User: The target is an ATP-dependent zinc protease from Nitrosomonas sp.: MLEKNDSENLPEAIQDSAKKTCSCDSNLDEETKKKLSDITETRTKTLLGGIENVFLDPPGMEFSARIDTGAQTSSLNALDIVEFERDGKPFVKFNLIHPFTGDKLELTRRLRRHVRIKGRGGRESHRRPVVKIRVVLADIDEQINFTLEDRSRFKHQILIGRNLLQDLAIVDVSRRNVATPKTENSDTASEIK

The starting design is a 63-residue minibinder: QELLEGLSADEARMYRYYQRMAERYAKYYGANPEKYRKYFEKFFRRFIEARRRRREAEEAEEQ

A model of the two together, with the target as the first chain:
């Protein structure tokens, strides 16, 4: 049996450890943590536009996202979804689409739960898996739930809902890329490949 | 480097955290480490500027 650290697609337990090393509040010294805690009592909300660039970890890339205050939960374009069990724990394997090359990026994440989505015509309900992924958007750095679904026909592969926005952000729907100005012609994700 | 020279102590710790994440992904993708570092620095600069702006506003409101 292989050690749990041999997988290139790290289990969520390992990802939880990686989150602990994030530059968010959990990695700051005690004096800084206290100062940040005092400030967050009246935290000024981050101003976002209706479209922003969000960084996802995994896969370590930015994606264009619709910022949607009308949605309770966030959604992520995912293809080729396969659920499985390993050592008594549920997982889901799926492909993201590279935002510029179109290549498939395979991820494996701990399956957190399912949500029920009503099928067309109302006859069948469809269950969609939910995974947790870290999002960095402007100065927000949070691990949140994403519902996985095929969003290939939409311009933006990510929808960010209130599970990120609540208490942290104000959205000006008339503007785009307020907090994350576009990188012209030398998009950061394309530079990785 | 030049980015590090302008950071507070807590910002430098955040930079090192994100730098380690960038190195992990560069290794995973077999990417040129220098190109991925430049990618990370663009992202980190936006992050820190947004954070500084928000914190300055909060500190002003607390006075």
């Amino acid at each position: 049996m292989l050690e749990k650290n041999d997988s290139e697609n790290l289990p969520e337990a390992i990802q939880d450890s990686a989150k602990k090393t994030c530059s968010c509040d959990s990695n700051l010294d005690e004096e800084t943590k206290k100062k940040l805690s005092d400030i967050t009592e009246t935290r000024t909300k981050t101003l976002l536009g209706g479209i922003e660039n969000v960084f996802l970890d995994p896969p370590g890339m930015e994606f264009s996202a619709r910022i949607d205050t009308g949605a309770q939960t966030s959604s992520l374009n995912a293809l080729d979804i396969v659920e499985f069990e390993r050592d008594g724990k549920p997982f889901v394997k799926f492909n993201l689409i590279h935002p510029f090359t179109g290549d498939k990026l395979e991820l494996t994440r701990r399956l957190r739960r399912h949500v029920r989505i009503k099928g067309r015509g109302g006859r069948e309900s469809h269950r969609r898996p939910v995974v947790k992924i870290r999002v960095v958007l402007a100065d927000i750095d949070e691990q949140i739930n994403f519902t996985l679904e095929d969003r290939s026909r939409f311009k933006h592969q990510i929808l960010i809902g209130r599970n990120l926005l609540q208490d942290l952000a104000i959205v000006d729907v008339s503007r785009r890329n307020v907090a994350t100005p576009k990188t012209e012609n030398s998009d950061t994700a394309s530079e990785i490949k | 480097q030049e980015l590090l020279e302008g950071l507070s102590a807590d910002e430098a710790r955040m930079y090192r955290y994100y730098q380690r994440m960038a190195e992990r992904y560069a290794k995973y993708y077999g990417a040129n480490p220098e190109k991925y570092r430049k990618y990370f620095e663009k992202f980190f600069r936006r992050f820190i500027e947004a954070r500084r702006r928000r914190r300055e506003a909060e500190e002003a409101e607390e006075q």

Where do they meet?

Reply: Two binder helices lie across target strand residues including F55, D57, E62 and V136. The second helix also reaches target loops around R43, D139 and T180 to I192. All structures and binding effects here are computed, and would need experiments to confirm them.

User: What does F47N do?

Reply: Binder F47, in the second helix, rests against target V136 and D139. With asparagine there, predicted binding is reduced. No reliable pose emerges, but a small polar side chain is probably a poor partner for the nonpolar valine. The starting design remains the parent sequence, the best so far, on which each new design is built.

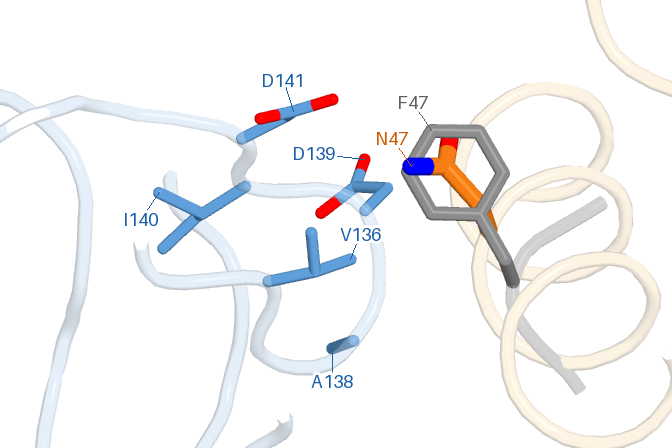
F47N is overlaid on the earlier pose, with the old side chain gray, the new one orange, and target residues including V136 and D139 blue. The close-ups each come from a single predicted structure, whose polar contacts are dashed; a bond that most other predictions lack is treated as absent in the text.

User: And K35Y?

Reply: Binder K35, in the second helix, only grazes target E191. Predicted binding is reduced, and the binder's placement becomes uncertain. Losing a positive charge near the glutamate may matter, though so faint a contact explains little.

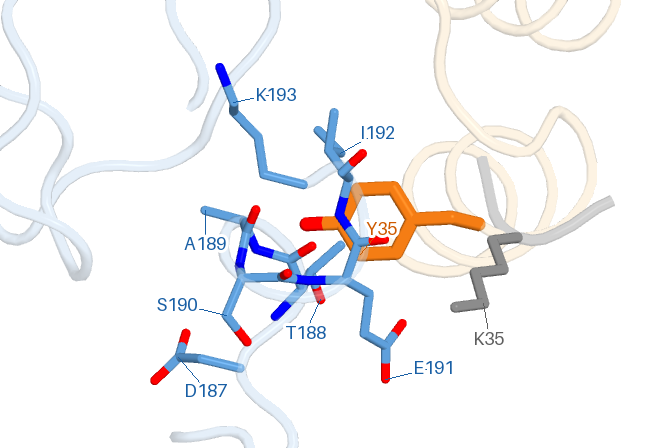
K35Y is overlaid on the earlier pose beside target D187 to K193.

User: What about E61D?

Reply: Binder E61, near the end of the second helix, brushes target T44. The replacement leaves predicted binding essentially unchanged. Aspartate holds no lasting contact, while binder F47 gains one with target A138. The position seems peripheral, and the parent sequence keeps glutamate.

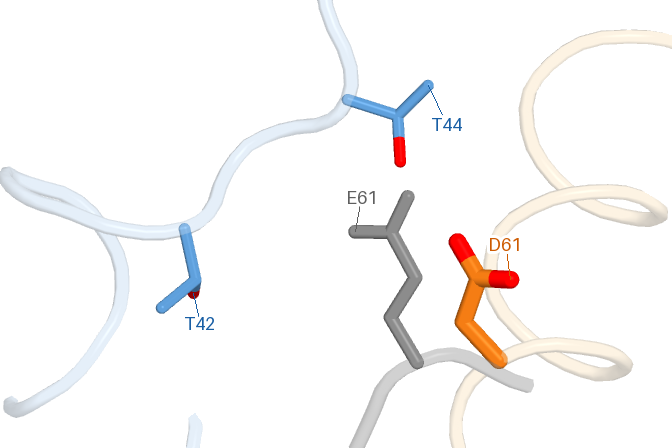
E61D is shown with target T42 and T44.

User: How does R13M+K35E+F47M fare?

Reply: Binder R13, in the first helix, has no stable target partner, K35 lightly touches target E191, and F47 meets target V136 and D139. This design has reduced predicted binding and no dependable pose. The new glutamate may repel target E191, or methionine may fit less well than the ring, but these effects cannot be separated.

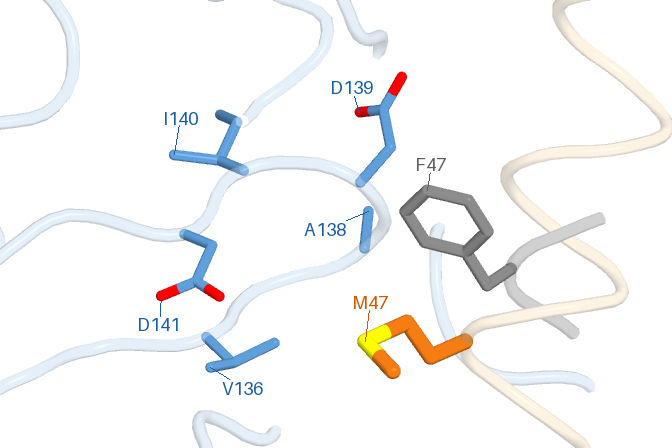
F47M is shown with target V136 and A138 to D141.

User: What happens with R46L?

Reply: Binder R46, in the second helix, forms a salt bridge with target E62 and lies against target T180. Predicted binding is reduced. The new contacts are uncertain, but leucine cannot pair with a carboxylate, which is a plausible cause.

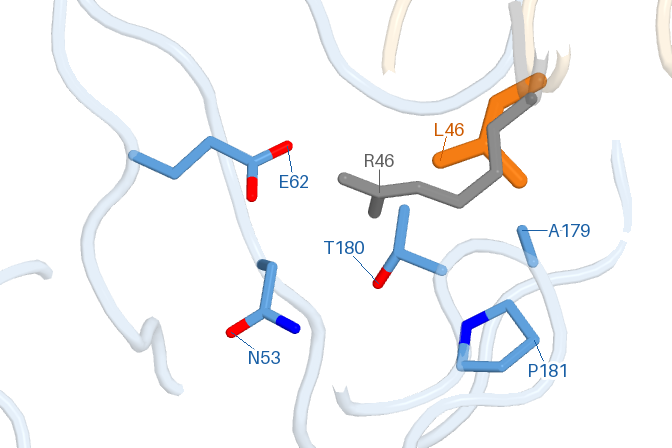
R46L is overlaid on the earlier pose near target E62, A179 and T180.

User: And D10R+K42R+R51S?

Reply: Binder D10, in the first helix, has no consistent target contact. In the second, K42 forms a salt bridge with target E191, and R51 leans on target D139. Predicted binding is greatly improved, and this design becomes the parent sequence.

Binder R10 hydrogen-bonds to the backbone of target D139, R42 hydrogen-bonds to target T188, and S51 just reaches target D139. The binder also shifts. Its M14 now meets target V136 and D141, and its Y17 meets target F55. In exchange, its Y17 and Y18 lose hydrogen bonds to target R134 and D141 respectively, and its M21 leaves target F55. Arginine may suit the acidic surroundings of target D139 better than aspartate does, but no single replacement can take the credit.

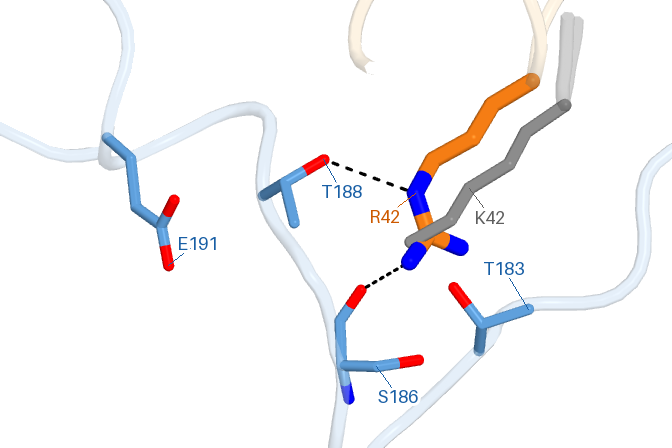
K42R is shown with target T183, S186, T188 and E191.

User: What does Y25L do to this parent sequence?

Reply: Binder Y25, in the first helix, now touches target L2 and hydrogen-bonds to the backbone of target P59. Leucine leaves predicted binding greatly reduced, with no clear placement. Its side chain cannot donate a hydrogen bond, which suggests that the link to the target backbone matters.

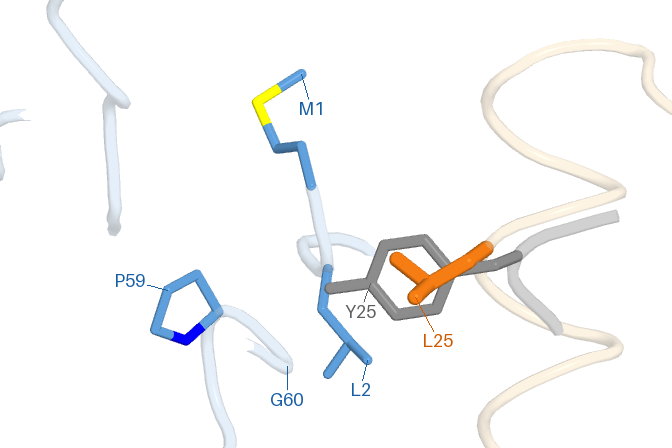
Y25L is overlaid on the earlier pose near target M1, L2, P59 and G60.

User: What about A50K?

Reply: Binder A50, in the second helix, sits against target A138 and D139. Predicted binding is sharply reduced, and no trustworthy pose results. Lysine might seem a good match for the aspartate, but there is probably too little room where the helix approaches this loop.

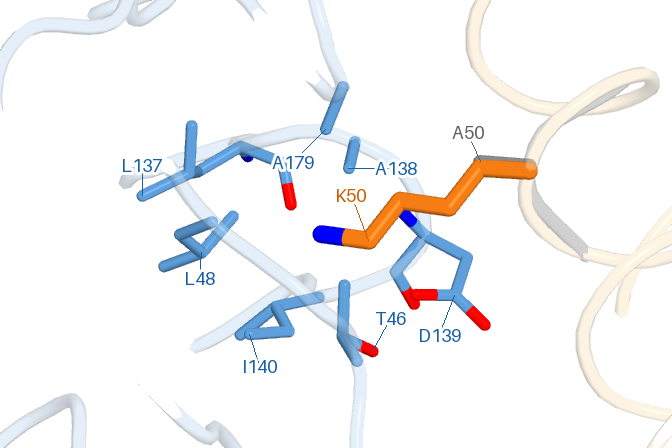
A50K is overlaid on the earlier pose among target residues including T46, A138 and D139.

User: How about R24E+Y25F+F40M?

Reply: Binder R24 skims target D57, Y25 contacts target L2 and the P59 backbone, and F40, in the second helix, rests on target F55. Together the replacements give greatly reduced predicted binding and an unresolved pose. Repulsion from target D57, the missing tyrosine hydroxyl and lost aromatic packing could each contribute.

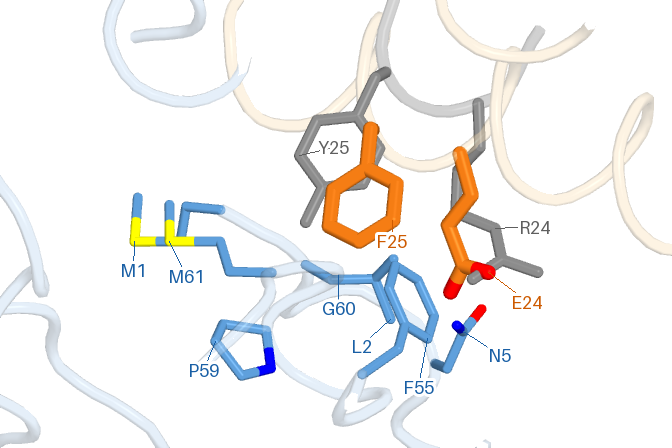
Y25F and R24E are overlaid on the earlier pose near target L2, F55, P59 and G60.

User: And Y25M+Y29V+R42L?

Reply: All three original binder residues make hydrogen bonds: Y25 to the target P59 backbone, its helix neighbor Y29 to the target M1 backbone, and R42 to target T188. Predicted binding is greatly reduced, and the binder cannot be placed with confidence. Nonpolar side chains cannot keep those bonds, a likely cost, although none is tested alone here.

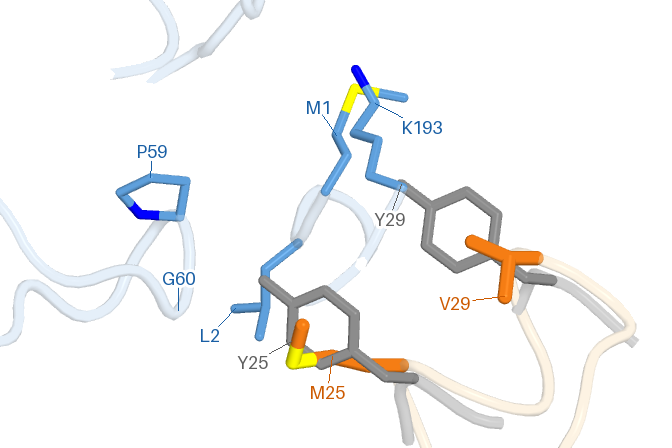
Y25M and Y29V are overlaid on the earlier pose near target M1, L2, P59, G60 and K193.

User: What does Y25K do?

Reply: It replaces the same binder tyrosine, which lies against target L2 and bonds to the target P59 backbone. Predicted binding is improved, so K25 joins the parent sequence. The lysine hydrogen-bonds to the backbones of target P59, G60 and K193 and lies along the latter two. Elsewhere, binder M21 reaches target G60, binder Y29 meets target K193, and binder K35 forms a salt bridge with target E191. Given the leucine result, this position appears to favor a flexible donor that can reach several backbone carbonyls.

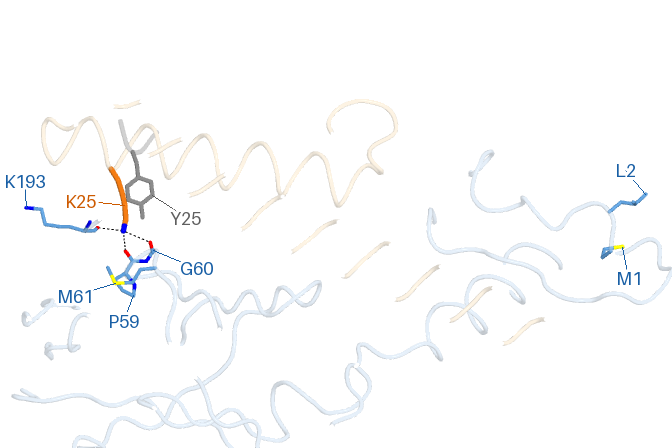
Y25K is shown with target residues including P59, G60 and K193.

User: What happens with Y18L?

Reply: Binder Y18, in the first helix, presses against target F55. Predicted binding is about the same, and the parent sequence stays as it is. Leucine hardly reaches target F55. Binder Y39 gains a hydrogen bond to target E62, and binder F43 and F47 gain contact with target V136, while binder R46 and R54 lose target T180 and K45 respectively. These gains and losses may cancel.

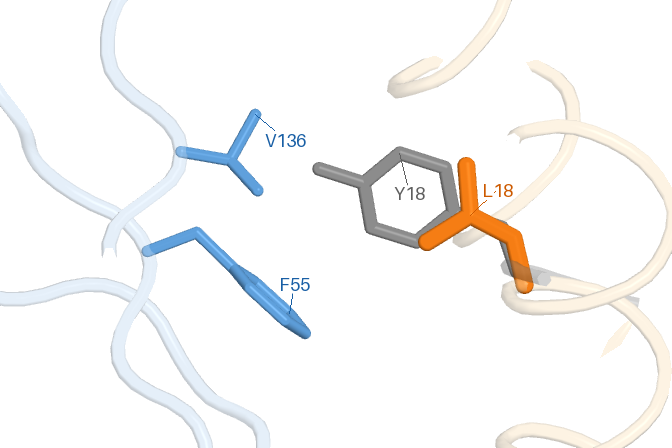
Y18L is shown with target F55 and V136.

User: And F43I?

Reply: Binder F43, in the second helix, lies against target F55 and E62. With isoleucine, predicted binding is greatly reduced, and no convincing pose remains. The shorter, branched side chain probably cannot cover the surface that the flat ring spans.

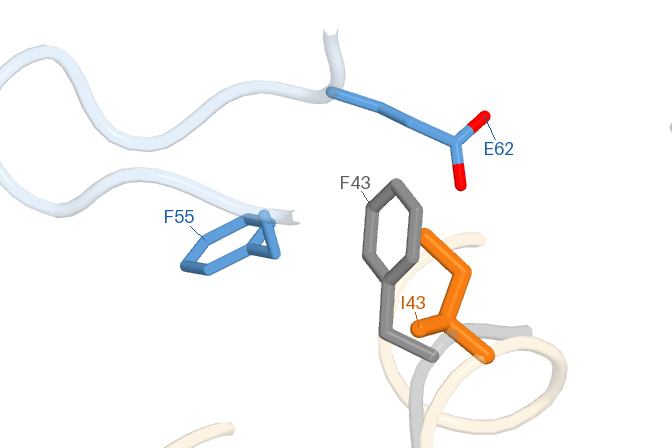
F43I is overlaid on the earlier pose beside target F55 and E62.

User: What about Y18F?

Reply: Binder Y18 still rests on target F55, and this replacement removes only its hydroxyl. The result is improved predicted binding and a new parent sequence. F18 contacts both target F55 and V136. Binder R42 also gains a salt bridge with target E62 and contact with target E184, and binder K35 settles against target E191. Since leucine brings no gain, this nonpolar patch seems to prefer an aromatic ring without a polar tip.

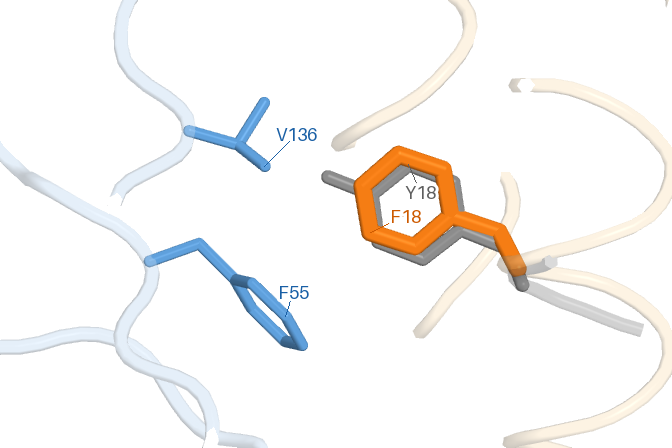
Y18F is shown with target F55 and V136.

User: How does Q1N+Y28E+F43I fare?

Reply: Neither Q1, at the binder's tip, nor Y28, in its first helix, holds a target contact, whereas F43 meets target F55 and E62. Predicted binding is greatly reduced. The binder adopts a different pose, in which none of the new residues steadily touches the target. F43I is the likeliest cause, given its effect alone on the previous parent sequence, though the others may contribute.

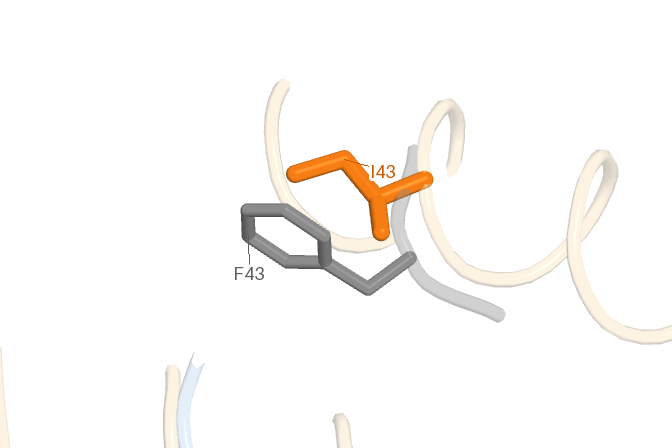
F43I is shown with the old binder overlaid on the new pose, where no target residue is close enough to draw.

User: And Y29F+R54E+E58A?

Reply: Binder Y29 touches target K193. In the second helix, R54 forms a salt bridge with target D139 and lies along target R43, T44 and K45, despite sharing a positive charge with R43. Binder E58 touches target T44. For this design, predicted binding is greatly reduced, with no well-defined pose. Glutamate might relieve repulsion from target R43, but it would also face the negative D139. The lost hydroxyl and the lost T44 contact could matter too.

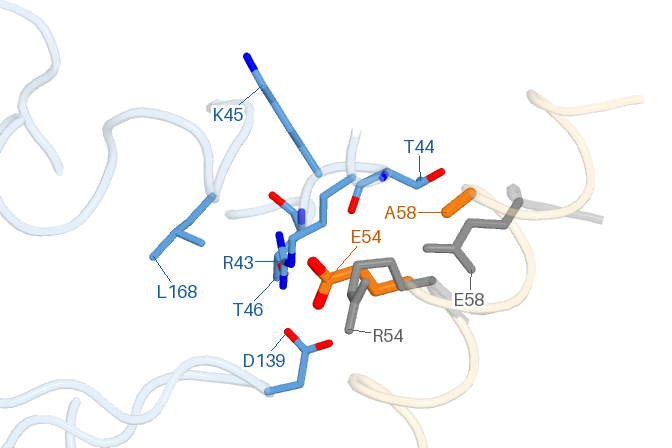
R54E and E58A are overlaid on the earlier pose near target R43, T44, K45 and D139.

User: Which design is best overall?

Reply: It carries D10R+Y18F+Y25K+K42R+R51S. Its predicted binding is greatly improved over the start, and its interface is modelled with confidence.

Its sequence is: QELLEGLSAREARMYRYFQRMAERKAKYYGANPEKYRKYFERFFRRFIEASRRRREAEEAEEQ

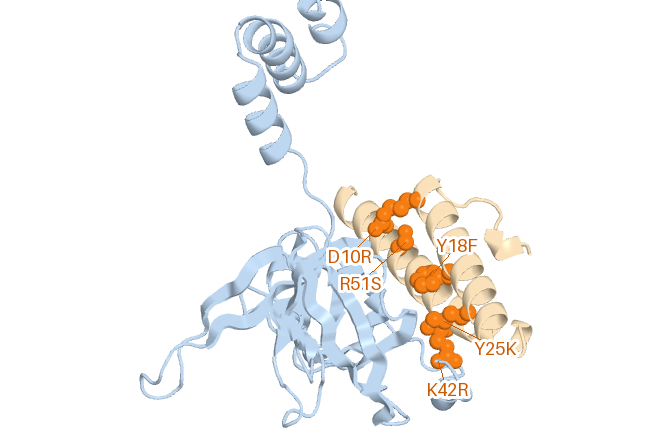
The whole final complex shows the target in pale blue and the binder in pale orange, with side chains that differ from the start as orange spheres.

User: What does this target want from a binder?

Reply: The predictions favor a nonpolar, largely aromatic center over target F55 and V136, supplied by binder M14, Y17, F18, F40 and F43. The evidence is most direct for phenylalanine at 18 and 43. Against the target's A138 and D139 loop, they favor keeping the binder's large F47 and small A50.

Around that center, they favor positive side chains that reach carboxylates or backbone carbonyls. Binder K25 bonds to the backbone of target P59, G60 and K193, binder K35 pairs with target E191, and binder R46 pairs with target E62 and E184. Binder R10 and R54 at target D139, and binder R42 at target E62, fit this pattern, although they are only varied in combinations.

On the binder, the predictions argue against leucine at 25 or 46, tyrosine at 35, isoleucine at 43 and asparagine at 47. They also disfavor lysine at 50, where a nearby negative charge apparently cannot make up for a lack of space.